The target, a bacterial putative Se/S carrier protein-like domain-containing protein: MKVPMSVLLVYSTSHALRIEKMLKEREIPCRLVPVPRHLSSDCGTCVRFAASDSEAAKEAVDQSGIEIQGIFEV

The starting antibody Fv: VH: QVQLVQSGAEVKKPGASVKVSCKASGYISKDDIINWVRQATGQGLEWMGWIFLNEDLAGYAQKFQGRVTMTRNTSISTAYMELSSLRSEDTAVYYCARLEEHSRSGYLAYWGQGTTVTVSS VL: QSVLTQPPSVSAAPGQKVTISCSGSSSEFEETGVSWYQQLPGTAPKLLIYDNSKRPSGIPDRFSGSKSGTSATLGITGLQTGDEADYYCGTLDFEDQLTYVFGGGTKLTVL

The site includes a helix bearing Thr13, Ser14, Leu17 and Arg18, a strand from Arg31 to Pro34, and nearby Arg37, Gly44 and Thr45. Binder residues are marked HC (heavy chain) or LC (light chain) and numbered sequentially along each chain; unmarked residues are the target's. All structures and outcomes here are computed predictions, untested by experiment.

## Design 1

Problem: True or false: LC E31T, L92N and F94M together would outperform the starting design?

Solution: False, predicted binding is far worse. Originally, LC Phe94 rests against Leu32, Val33, Pro34 and Thr45, and LC Glu31 forms a salt bridge with Arg37. The variant cannot be placed reliably, so blaming the lost ring or charge is an inference.

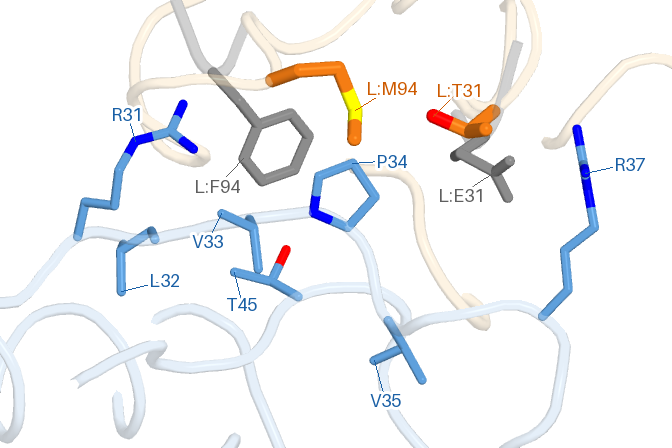
LC F94M and E31T overlaid on the earlier pose near Pro34 and Arg37, with old side chains gray, new ones orange and target residues blue. The close-ups each come from a single predicted structure, whose polar contacts are dashed; a bond that most other predictions lack is treated as absent in the text.

## Design 2

Problem: Do LC L92D and E95D make this binder stickier?

Solution: No, it is predicted to be less sticky. Before and after, these positions only graze Thr45 and Arg31, respectively, so contacts don't explain the drop.

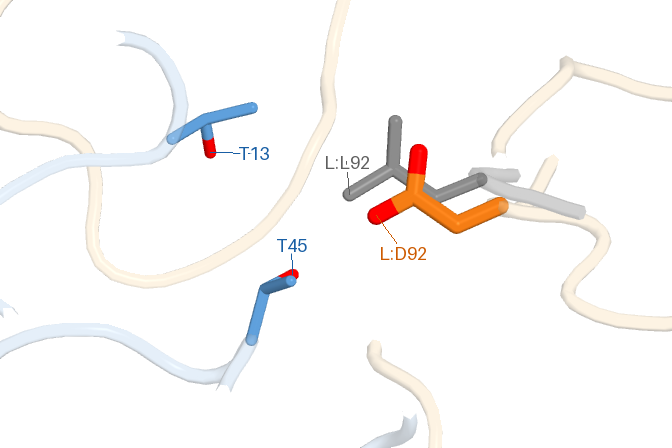
LC L92D beside Thr13 and Thr45.

## Design 3

Problem: What happens to binding with HC E55R, S103F and R104T?

Solution: Predicted binding deteriorates. HC Arg55 puts a positive charge beside Arg18, where there was a salt bridge. The other replacements lose hydrogen bonds to the backbone of Gly44 and Val35. Any of these could contribute.

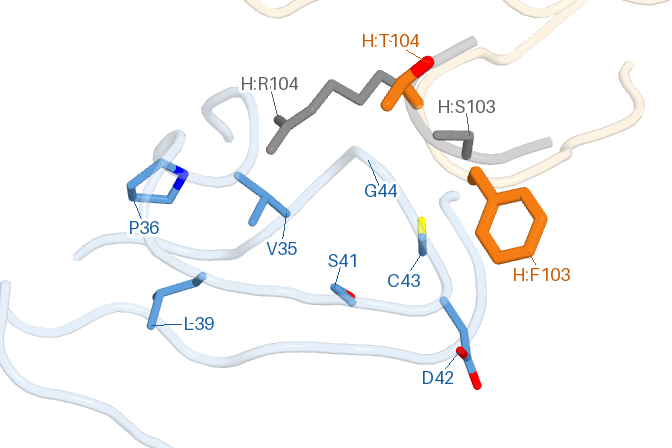
HC R104T and S103F near Val35 and Gly44.

## Design 4

Problem: Is HC D31E with LC L98V an upgrade or a downgrade?

Solution: A predicted downgrade. The longer HC Glu31 still bonds to Ser14, His15 and Arg18, while the shorter LC Val98 keeps Leu32 but no longer reaches Leu17. Lost hydrophobic contact is a plausible cause.

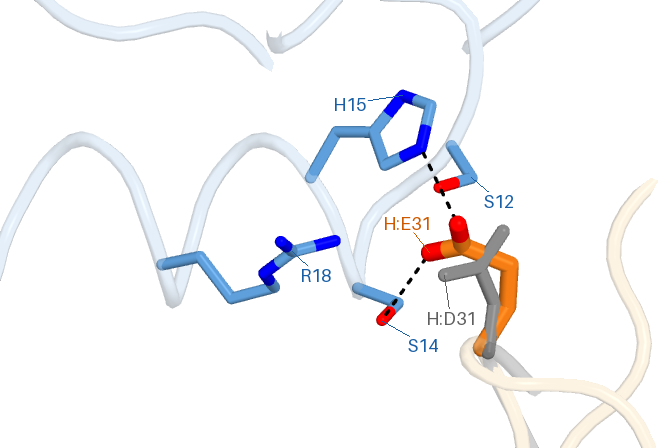
HC D31E with Ser14, His15 and Arg18.

## Design 5

Problem: What is the impact of HC L57N and LC F94Y on binding strength?

Solution: Predicted strength increases, and this becomes the working design. LC Tyr94 preserves the ring's packing and adds a hydrogen bond to Thr45, while HC Asn57 largely withdraws from the helix. The new bond is a tempting explanation, but neither replacement is tested alone.

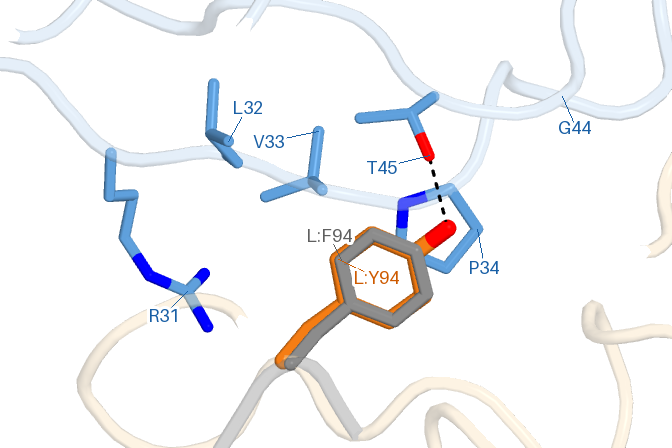
LC F94Y with Leu32, Pro34 and Thr45.

## Design 6

Problem: True or false: HC N57Y with LC Y94F would outperform the working design?

Solution: False, they are predicted to tie, so nothing is kept. HC Tyr57 gains packing against Leu17 and Lys21. That may offset the lost hydrogen bond to Thr45 and losses elsewhere, including LC Glu31's salt bridge.

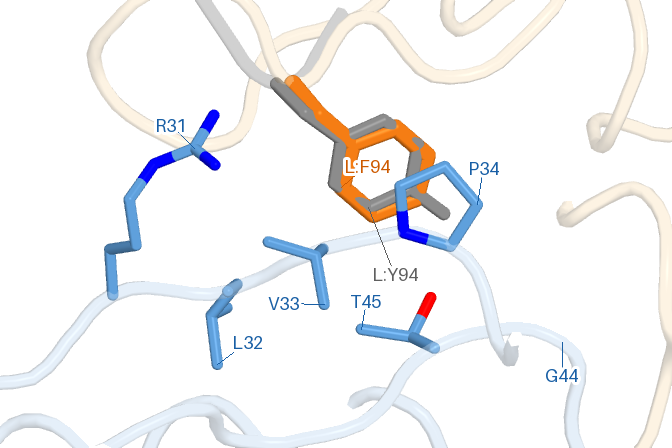
LC Y94F with Val33, Pro34 and Thr45.

## Design 7

Problem: Does HC N54Q with LC E30Y and Y94I make the binder stickier?

Solution: No, less sticky in the model. LC Ile94 loses contact with Leu32 and the hydrogen bonds to Arg31 and Thr45, suggesting that a branched chain fits this strand less well than a flat ring. HC Gln54 also gives up a hydrogen bond to Arg18.

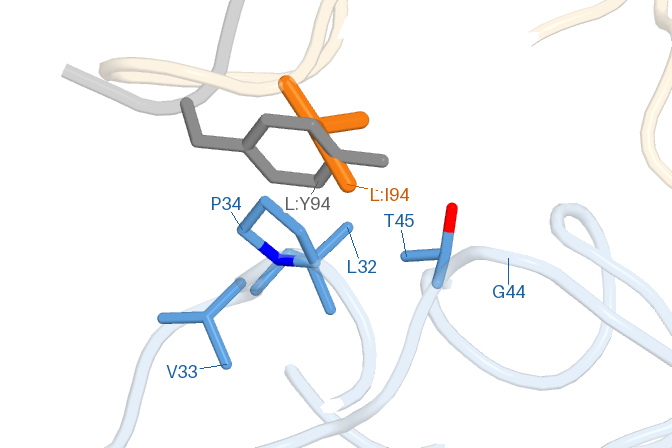
LC Y94I with Leu32, Pro34 and Thr45.

## Design 8

Problem: What happens when the binder carries HC N57L, HC S103G and LC Y94F?

Solution: Predicted binding stays about level, and the working design stands. HC Leu57 regains its helix packing, the Thr45 hydrogen bond goes, and HC Gly103 keeps the backbone bond to Gly44. This is simply the starting design plus HC S103G, so matching an improved design hints that glycine helps.

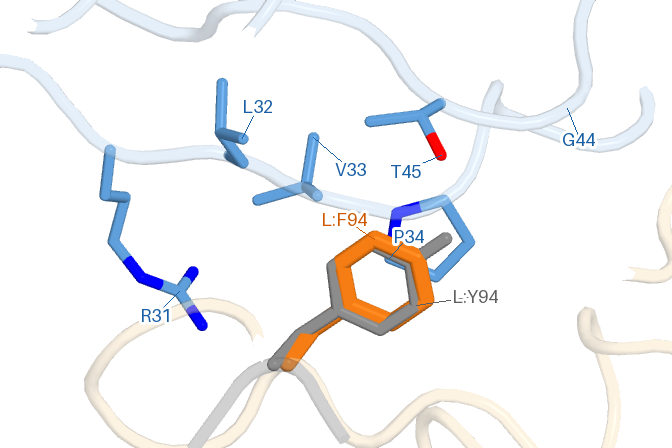
LC Y94F with Arg31, Gly44 and Thr45.

## Design 9

Problem: Is HC S103F with LC Y94L an upgrade or a downgrade?

Solution: A computed downgrade. As in Design 3, HC Phe103 loses the Gly44 bond, perhaps because its bulk displaces the loop. LC Leu94 lacks tyrosine's contact with Leu32 and its hydrogen bond to Thr45.

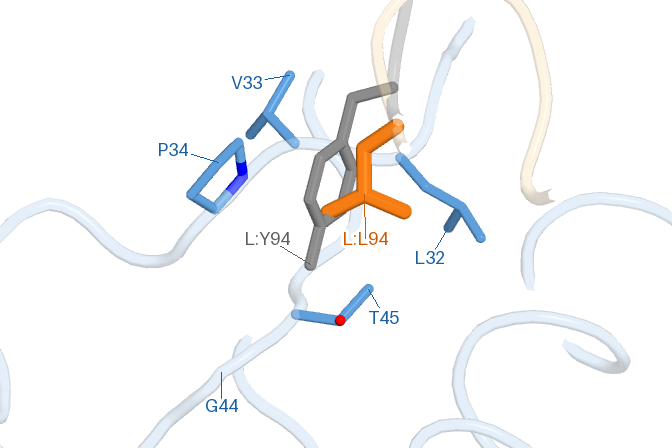
LC Y94L with Leu32, Val33 and Thr45.

## Design 10

Problem: How do HC L99R, LC E28R and LC Y94L affect binding strength?

Solution: Modelled strength decreases. LC Arg28 forfeits a salt bridge with Arg31 and sits near Arg37, where repulsion is likely. HC Arg99 loses the packing against Thr13, and LC Leu94 holds only Pro34.

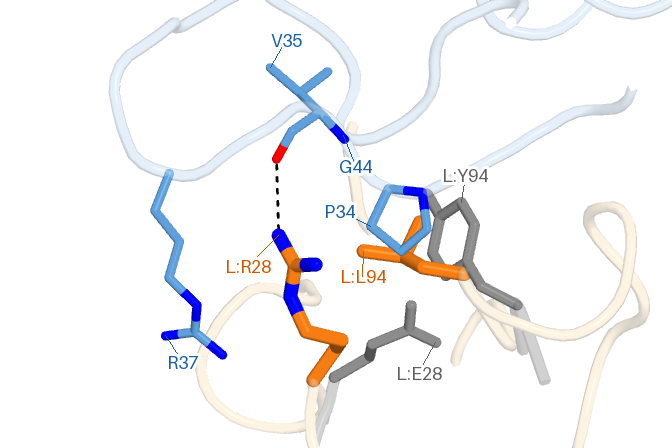
LC Y94L and E28R near Pro34 and Arg37, with the old binder overlaid on the new pose.

## Design 11

Problem: True or false: LC E31D, D93G and E95D together would outperform the working design?

Solution: True, predicted binding improves, and all three carry forward. LC Asp31 keeps the Arg37 salt bridge with a shorter side chain, LC Gly93 makes no lasting contact, and LC Asp95 only brushes Arg31. These essentially unchanged contacts leave the gain unexplained.

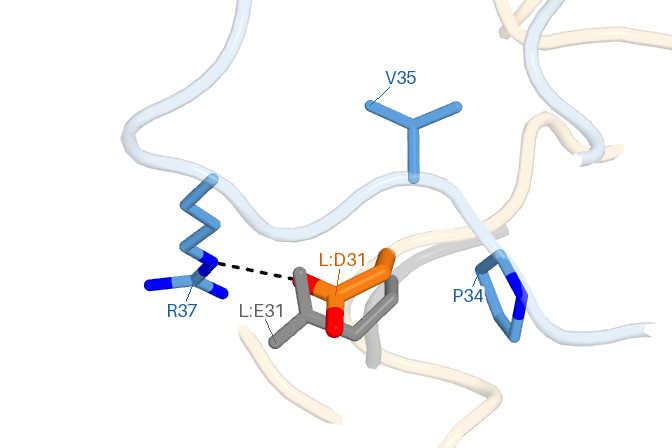
LC E31D with Pro34 and Arg37.

## Design 12

Problem: Do HC L99E, E101P and R104T make the binder stickier?

Solution: No, it is predicted to be far less sticky. HC Glu101 hydrogen-bonds to both the side chain and backbone of Thr13, which proline's side chain cannot do. HC Thr104 loses arginine's bonds to the backbone of Val35 and Leu39. A new bond from HC Glu99 to Thr13 apparently cannot compensate.

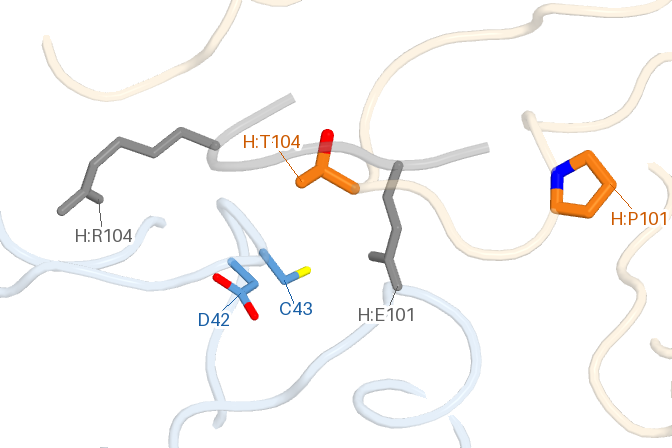
HC R104T and E101P with Asp42 and Cys43, the old binder overlaid on the new pose.

## Design 13

Problem: What happens to binding with LC D31E and Y94F?

Solution: It is expected to stay about level, and neither is kept. Salt bridges to Arg37 and hydrogen bonds to Arg31 and Thr45 disappear, but the ring's packing survives. New contacts from HC Glu101 to Cys43 and Gly44 may make up the difference.

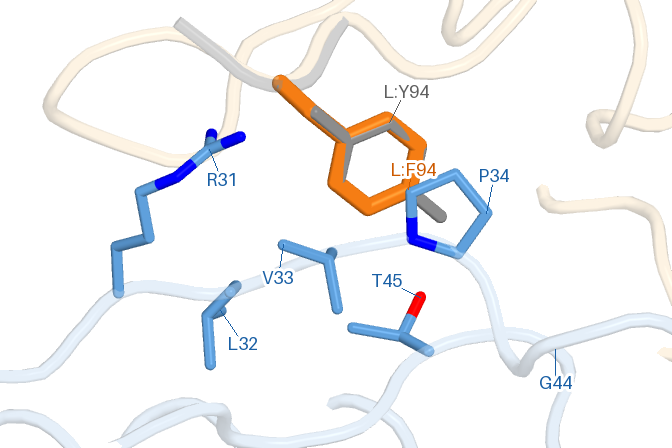
LC Y94F with Arg31, Pro34 and Thr45.

## Design 14

Problem: Is the variant with HC D31L, HC E55Q and LC D31Y an upgrade or a downgrade?

Solution: A large predicted downgrade. It removes two acids that pair with Arg18 and one that pairs with Arg37. No dependable pose emerges, so lost charge pairing is a likely but unconfirmed cause.

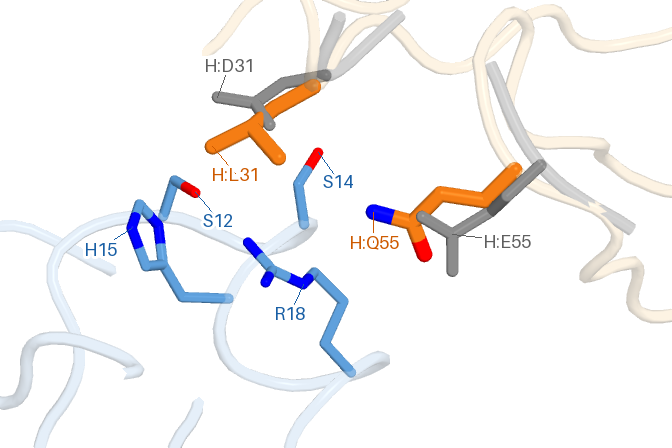
HC D31L and E55Q with Ser14 and Arg18.

## Design 15

Problem: What is the impact of HC L99F, HC S103G and LC E28D on binding strength?

Solution: Predicted strength increases, and all three are kept. HC Phe99 still lies against Thr13, and HC Gly103 retains the Gly44 bond, which needs no side chain. LC Asp28 touches Pro34 but loses the Arg31 salt bridge. The contacts offer no clear explanation, though Design 8 also points to glycine.

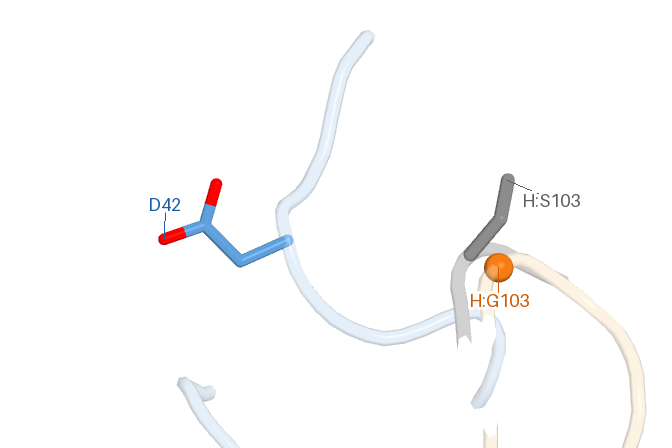
HC S103G near Asp42.

## What the predictions favor

Design 15 is the best overall, with far better predicted binding than the start: VH: QVQLVQSGAEVKKPGASVKVSCKASGYISKDDIINWVRQATGQGLEWMGWIFLNEDNAGYAQKFQGRVTMTRNTSISTAYMELSSLRSEDTAVYYCARFEEHGRSGYLAYWGQGTTVTVSS VL: QSVLTQPPSVSAAPGQKVTISCSGSSSDFEDTGVSWYQQLPGTAPKLLIYDNSKRPSGIPDRFSGSKSGTSATLGITGLQTGDEADYYCGTLGYDDQLTYVFGGGTKLTVL

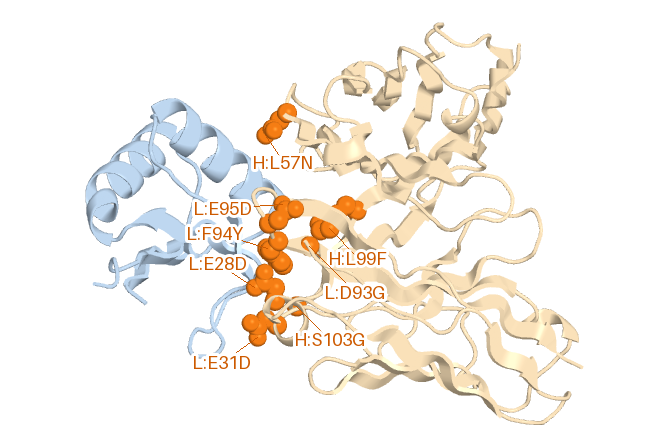
The final complex, with the target pale blue, the binder pale orange and side chains that differ from the start as orange spheres.

The predictions favor an aromatic ring at LC 94, covering Leu32 to Pro34 and Thr45; tyrosine and phenylalanine both serve. They favor acids facing the arginines: HC Asp31 and Glu55 at Arg18, and LC Glu30 and Asp31 at Arg37. HC Glu101 and Arg104 supply hydrogen bonds to the target's backbone, with a small residue at HC 103 meeting Gly44. Hydrophobic HC Trp50, HC Phe52 and LC Leu98 cover Leu17, though the first two are never varied.

Because the replacements come in groups, individual lessons remain inferences. Still, the predictions argue against positive charges near Arg18 or Arg37, stripping away their acidic partners, nonaromatic residues at LC 94, bulk at HC 103, and giving up the hydrogen bonds at HC 101 and 104.